# A minibinder against ribosomal protein bS6

The binder covered the face of a β-sheet, an adjoining loop and part of a helix on small ribosomal subunit protein bS6 from Ignavibacteriota. The surface combined aromatic and aliphatic side chains with several basic ones.

Target sequence: MIKKDYESYIILDGNFEDAQIEEIIKKYEALFKKLNAEVNEIERIGRRRMAYPINKKQNGFYVCFNIVAPAEVIAKVERAYRLDENIMRYLTIYMSKKELEAKSKHLKRKVMMAEAAKIEAEKTEAEKSEPENMESEPETSAELSPGE

Starting binder, 67 residues: QKNFEKMSKKEKKKALKEFKKFAKEIEKENGEMSMHSLVALFFNYIGMDKVTSKNVKKFIKEYKKEQ

Structure prediction before any mutation:
């Protein structure tokens, strides 16, 4: 069974409420998992007003599933997309090893930058006010490198 | 059925101009994204099918060449 890395992009109706969008995202996450695909990441890109309406709808919500699966699983999920009225557009892209490495480095860099900014803010707040109860629970299992 | 390999030179030039506007609007509303992701979102939006990673890379090179 040969598994490959894919990006599965979909566009949902952007006028759906966030809860409905999440329900659809979880539906397809569950479908991938039921078919024994790995879902490495779900990118909730967000809403965009579209210059060319799709089915008279001007707002789209963009999602990308980062998955590892055999091609047969991709075909089954694309069929499910085609039959689902909530999926306005879909596009699957096969990812080469080089592209995966570049994307992974980009995401890691963004996460590291966000974590550093959060730690800087927490450090400033901790210096202003002493943590009341935290000393009683310090563990080595505590985040070996939470960017402290 | 829209296929990147069958796009004329004129259609590609038009797509590059449309992509510039699309990418600017996406990042304004959703934050900075990689060029790969922006092109993939654009290709999905305009209804491309049978897109390969090579097609995405080629489009990026042509876009940067015009900037």
């Amino acid at each position: 069974m040969i598994k490959k890395d894919y990006e599965s992009y979909i566009i949902l109706d952007g006028n759906f409420e966030d809860a409905q969008i999440e329900e659809i995202i979880k539906k397809y996450e569950a479908l991938f998992k039921k078919l024994n695909a790995e879902v490495n990441e779900i990118e909730r890109i967000g809403r965009r007003r579209m210059a060319y309406p799709i089915n008279k709808k001007q707002n789209g919500f963009y999602v990308c599933f980062n998955i590892v699966a055999p091609a047969e699983v991709i075909a089954k999920v694309e069929r499910a997309y085609r039959l689902d009225e909530n999926i306005m557009r879909y596009l699957t892209i096969y990812m080469s090893k080089k592209e995966l490495e570049a994307k992974s480095k980009h995401l890691k860099r963004k996460v590291m930058m966000a974590e550093a900014a959060k730690i800087e803010a927490e450090k400033t707040e901790a210096e202003k006010s002493e943590p009341e109860n935290m000393e009683s629970e310090p563990e080595t299992s505590a985040e070996l490198s939470p960017g402290e | 059925q829209k296929n990147f390999e069958k796009m004329s030179k004129k259609e590609k030039k038009k797509a590059l101009k449309e992509f510039k506007k699309f990418a600017k609007e996406i990042e304004k509303e959703n934050g900075e994204m990689s060029m790969h992701s922006l092109v993939a979102l654009f290709f999905n939006y305009i209804g491309m099918d049978k897109v390969t990673s090579k097609n995405v890379k080629k489009f990026i090179k042509e876009y940067k060449k015009e900037q």

All structures and effects on binding described here were calculated, not measured. Each step was compared with the baseline, the best design up to that point.

## The binder's loops and first helix

The first step, D49->L, was predicted to impair binding. This binder loop residue had only grazed target L91, and leucine found no lasting partner. The binder shifted, losing the hydrogen bond from its H36 to target E7 and the contact from its L41 to target Y9, while gaining contacts elsewhere.

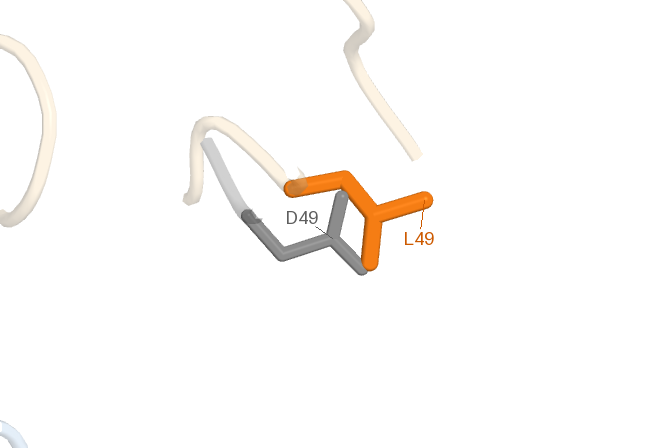
Binder substitution D49->L, with the old side chain gray and the new one orange; target residues, blue in these close-ups, are too distant to appear here. Here and below, any dashes link polar atoms that lie close in one sampled model; the discussion ignores those that don't recur across predictions.

With I26->V and E32->D together, the design was predicted to bind better. Valine, in helix 1, made less contact with target R48 than isoleucine had, while binder E29 gained a salt bridge to that arginine. In the following loop, E32 had made a backbone hydrogen bond to target K110. The shorter aspartate lay against target H106 and K110, hydrogen-bonded to H106 and formed a salt bridge with R109. That fit to a basic helix may explain the gain, although neither substitution was tested alone. Both entered the baseline.

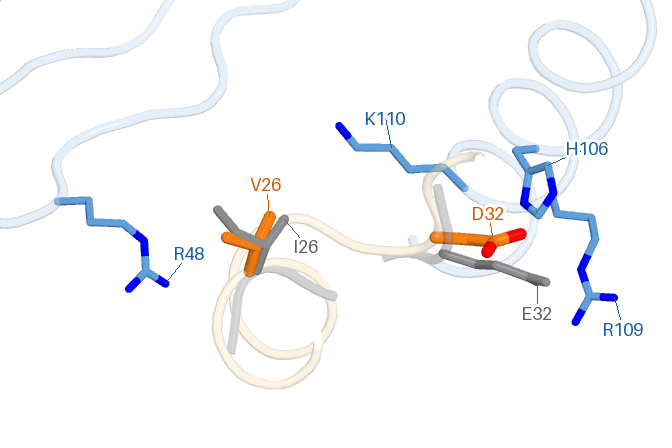
E32->D and I26->V, with target R48, H106, R109 and K110.

## The central helix and the sheet

The pair S37->G and K57->N was predicted to bind far more weakly, and the model could not place the binder reliably. S37, in helix 2, had hydrogen-bonded to target E7 and, through the backbone, Y9. K57, in helix 3, had only brushed target S96 and E99. Glycine lacks the hydroxyl and tends to destabilize helices, making it the likelier cause.

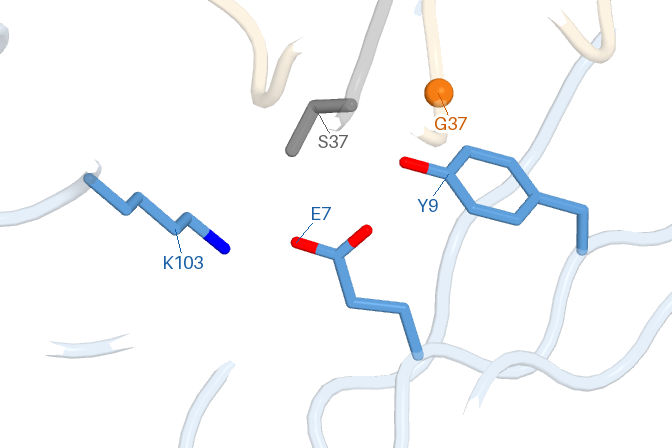
S37->G, with target E7, Y9 and K103.

Combining N30->F with Y45->S made the design much less likely to bind, by the model. N30, in helix 1, had touched target I45 and hydrogen-bonded to K110. Y45, in helix 2, had rested against target R48, M50, A51 and Y62. No dependable complex emerged, and losing either the polar amide or the broad ring could have been responsible.

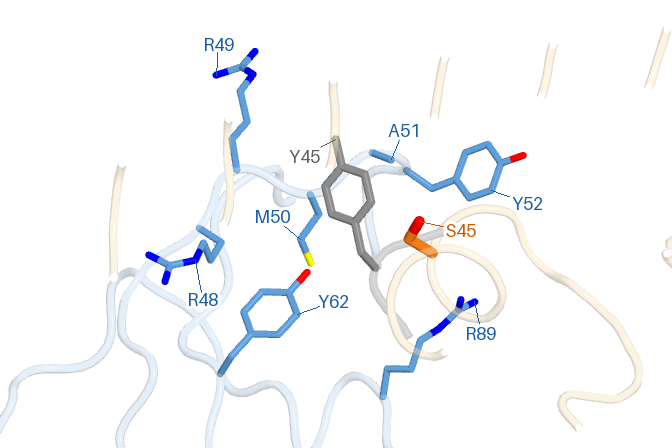
Y45->S, with target R48, M50, A51, Y62 and R89.

On its own, L41->R was predicted to be very harmful. The leucine, in helix 2, had nestled among target Y9, I45 and Y62. The variant's placement was uncertain, but a long, charged side chain probably could not be accommodated in that hydrophobic patch.

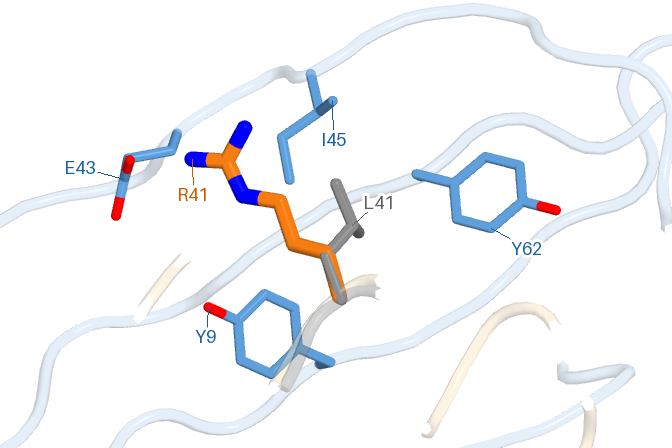
L41->R laid onto the baseline pose, with target Y9, E43, I45 and Y62.

## The arginine flank and the sheet

The step combining E25->Q and V51->L was predicted to bind worse. Neutral glutamine in helix 1 gave up the salt bridge to target R48. At loop position 51, valine had touched target L91 and I93, whereas leucine touched R89 and L91. The binder also moved, separating its F22 from target R48. Either the lost charge or the added bulk could have caused this.

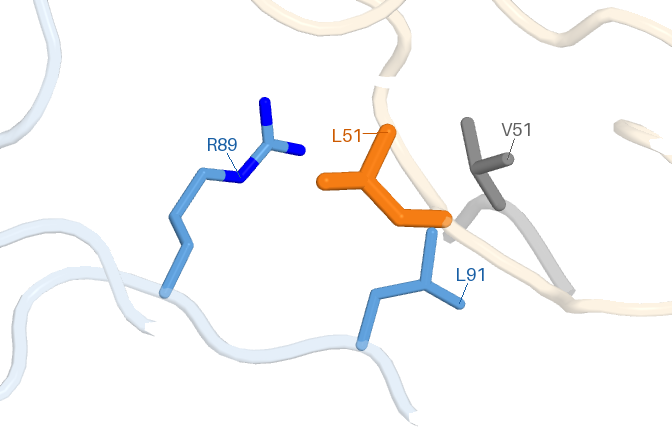
V51->L, with target R89 and L91.

A large drop in predicted binding followed F22->S with E25->L, leaving the binding mode unresolved. Both helix 1 residues had engaged target R48, F22 through its ring and E25 through its charge. Serine and leucine could replace neither interaction in kind.

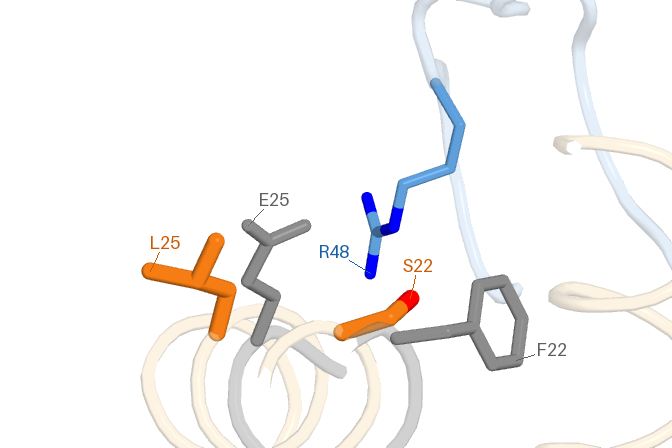
E25->L and F22->S, with target R48.

Together, L41->V and G47->K were predicted to impair binding severely, with no trustworthy arrangement of the two chains. Valine may have been too short to fill leucine's place among target Y9, I45 and Y62. Alternatively, lysine may have strained the binder loop or been repelled by target R89, which the glycine had skimmed.

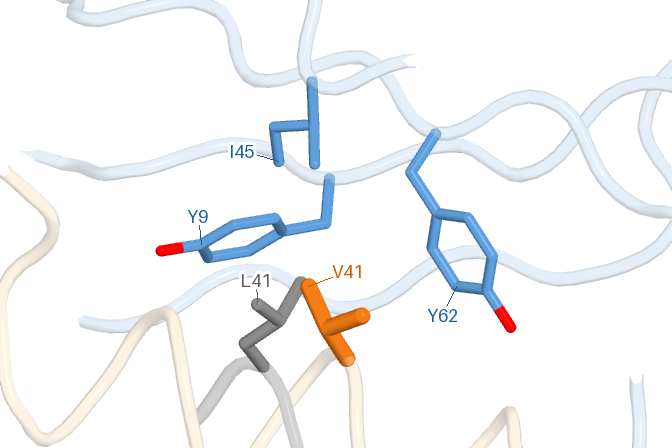
L41->V, with target Y9, I45 and Y62.

The single substitution E25->F was predicted to weaken binding greatly. It removed the carboxylate that paired with target R48, and the model no longer settled on a complex. Glutamine, leucine and phenylalanine at this position had all appeared in poorer designs, suggesting that the negative charge mattered.

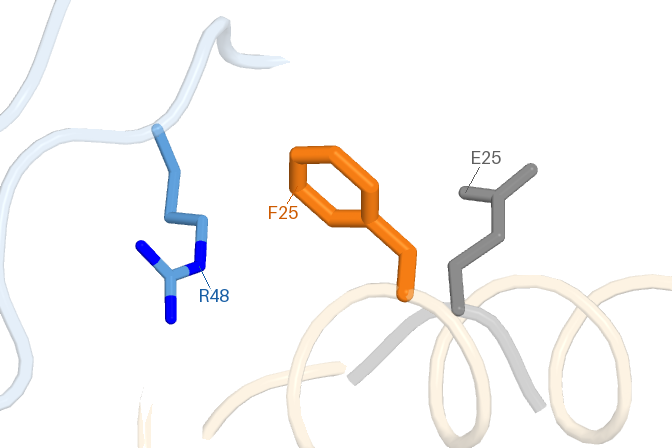
E25->F, with target R48.

## Along the strand leading to the target helix

The design carrying K2->N and H36->F was predicted to bind more tightly. Near the binder's N-terminus, asparagine lost the hydrogen bond that lysine had made to target Y52. In helix 2, phenylalanine kept histidine's contacts with target M95 and E99 and added I93. Fuller coverage of nonpolar surface was the plausible explanation, though it was not tested separately. Both substitutions were carried forward.

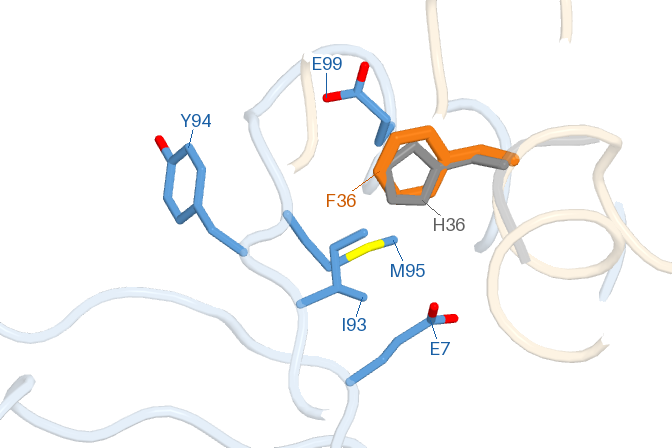
H36->F, with target I93, M95 and E99.

By the model, V56->Y left the binder far less likely to bind. This helix 3 valine had also rested against target I93. Without a reliable structure for the variant, I could only infer that tyrosine was too large for the space.

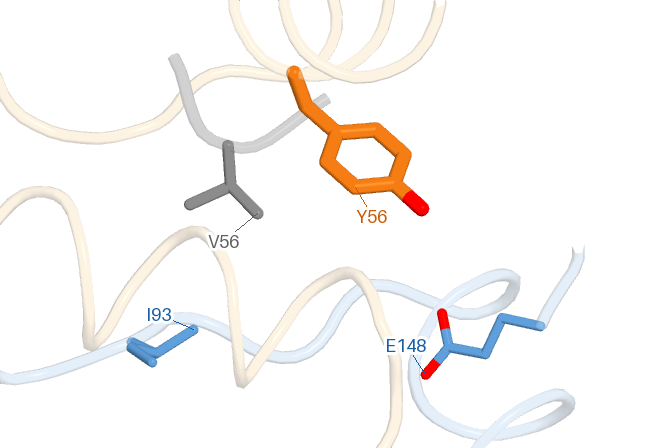
V56->Y, with target I93.

## The end of the central helix and its surroundings

Predicted binding fell sharply with M33->R and N44->S, and the binder had no well-defined position. Loop residue M33 had lightly contacted target H106, so arginine would have brought positive charge toward an already basic helix. N44, in helix 2, had lain against target Y9, I11 and L91, with a backbone hydrogen bond to R89. Serine would cover less of that surface, so both changes were suspect.

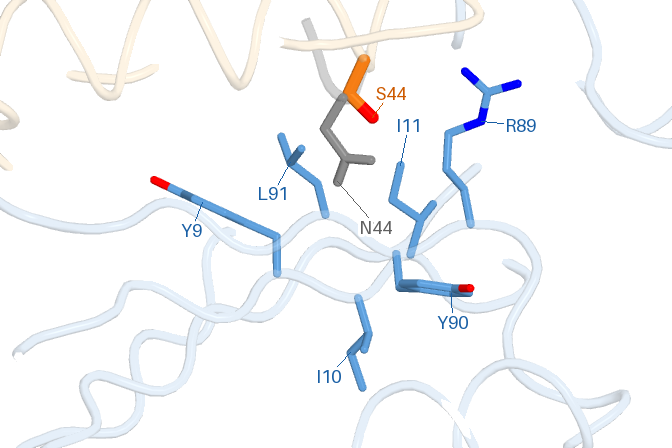
N44->S, with target Y9, I11, R89 and L91.

Y45->H, made alone, was predicted to improve binding. Histidine gave up tyrosine's contact with target R48 but kept M50, A51, Y62 and the backbone hydrogen bond to R89. It also added a hydrogen bond to target Y62. Next door, binder N44 gained contact with target Y90 and lost its backbone bond to R89. The smaller ring apparently preserved most of the packing while offering a well-placed polar atom, and it joined the baseline.

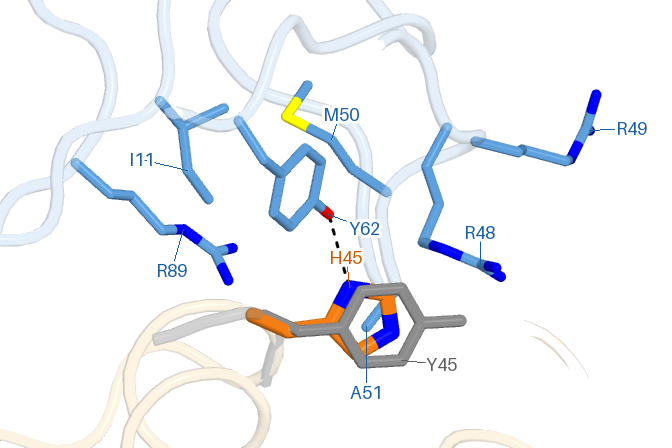
Y45->H, with target R48, M50, A51, Y62 and R89.

Introducing N44->D with E66->K was predicted to be highly harmful and gave no credible docking. E66, near the binder's C-terminus, had lacked a steady target partner. Aspartate matches asparagine in size, but probably put a costly charge against target Y9, I11, Y90 and L91. An indirect effect of the lysine could not be excluded.

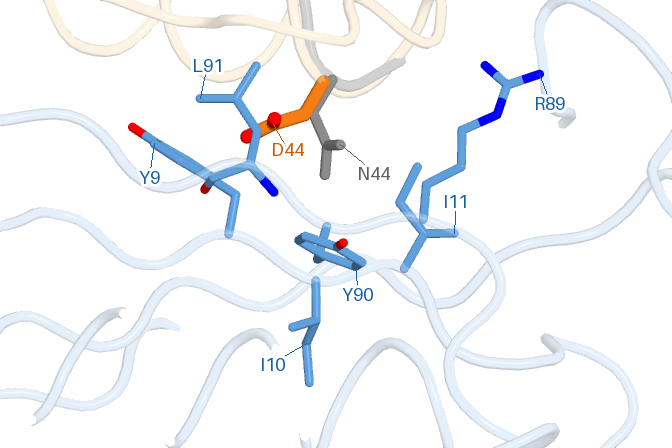
N44->D laid onto the baseline pose, with target Y9, I11, Y90 and L91.

## The packing of the first two helices

V26->L with L41->I was predicted to be harmless, leaving binding about unchanged. Leucine at 26 remained peripheral, brushing target I45 as well as R48. Isoleucine at 41 kept the contacts with target Y9, I45 and Y62, suggesting that a hydrophobe of equal size sufficed. Gains and losses elsewhere seemed to cancel, and the baseline stayed as it was.

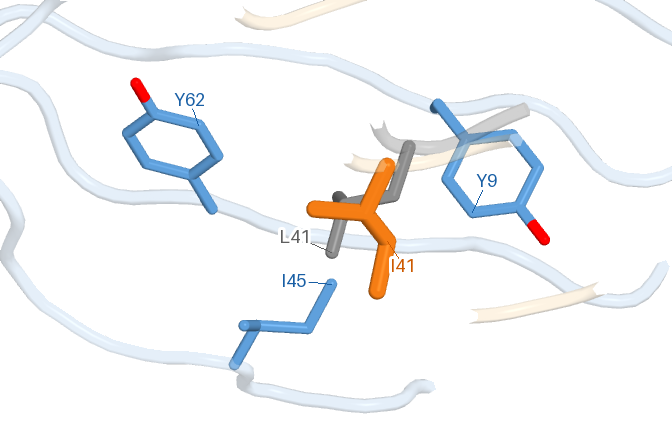
L41->I, with target Y9, I45 and Y62.

With V26->R and E29->R, the binder was predicted to bind much worse and could not be positioned with any certainty. V26 had sat at the fringe of target R48, and E29 had formed a salt bridge with it. Two arginines there presumably replaced attraction with repulsion.

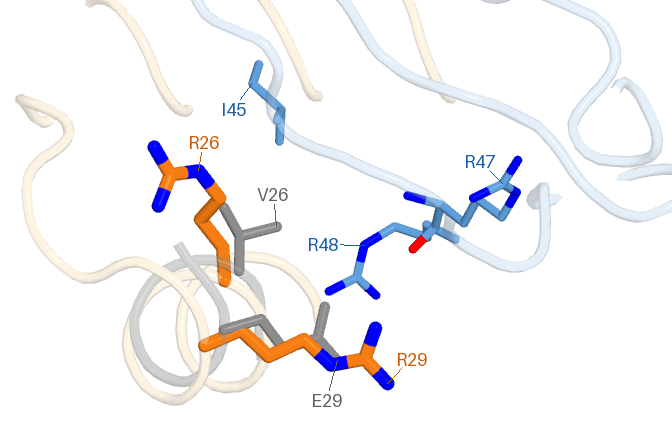
E29->R and V26->R laid onto the baseline pose, with target I45, R47 and R48.

The combination of N44->S and M48->A was predicted to bind more weakly. Serine kept target L91 and made a backbone hydrogen bond to R89, but lost Y9, I11 and Y90. At loop position 48, alanine only skimmed target L91, as methionine had. Reduced coverage at 44 was the likelier cause. The milder decline than with the earlier N44->S pairing could reflect the different partner substitution or the changed baseline.

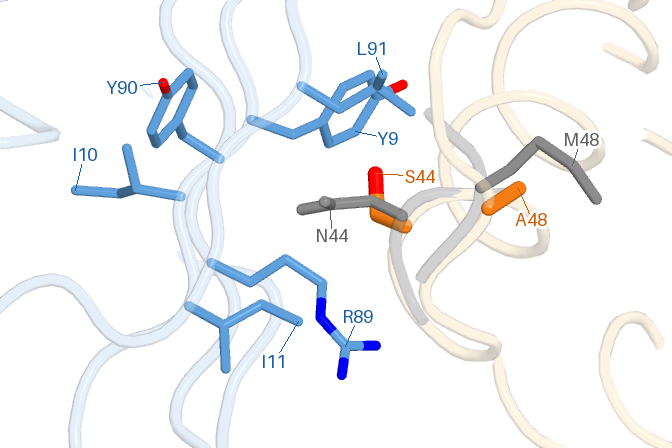
N44->S and M48->A, with target Y9, I11, R89, Y90 and L91.

## The assembled interface

The best design carried K2->N, I26->V, E32->D, H36->F and Y45->H. It was predicted to bind far better than the starting binder, with a confidently modelled interface.

Final binder: QNNFEKMSKKEKKKALKEFKKFAKEVEKENGDMSMFSLVALFFNHIGMDKVTSKNVKKFIKEYKKEQ

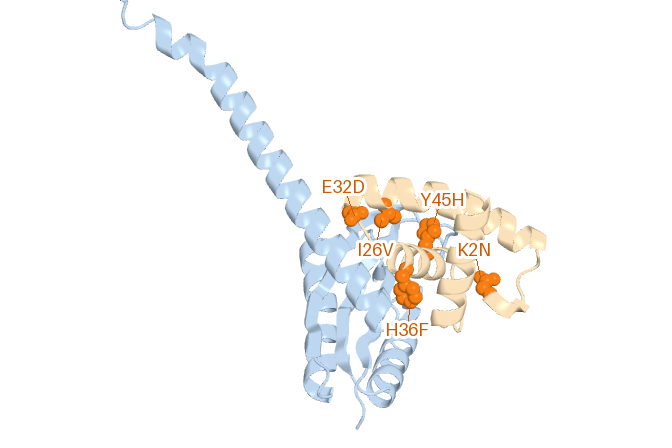
The final complex, with the target pale blue, the binder pale orange and the side chains that differ from the start as orange spheres.

On the target's sheet, the predictions favor close-fitting, uncharged binder side chains: leucine or isoleucine at 41 against Y9, I45 and Y62, asparagine at 44 over I11 and L91, and histidine at 45 hydrogen-bonded to Y62. They also favor phenylalanine at 36 over target I93 and M95, compact valines at 51 and 56, and serine at 37 for target E7.

At the basic flanks, they favor acidic binder residues: E25 and E29 beside F22 around target R48, and D32 facing target H106, R109 and K110. Several of these preferences rest on paired substitutions and remain tentative. The predictions argue against burying charge on the sheet, shrinking the side chains that cover it, enlarging position 56, removing the acid at 25, or presenting arginines to the target's basic flanks.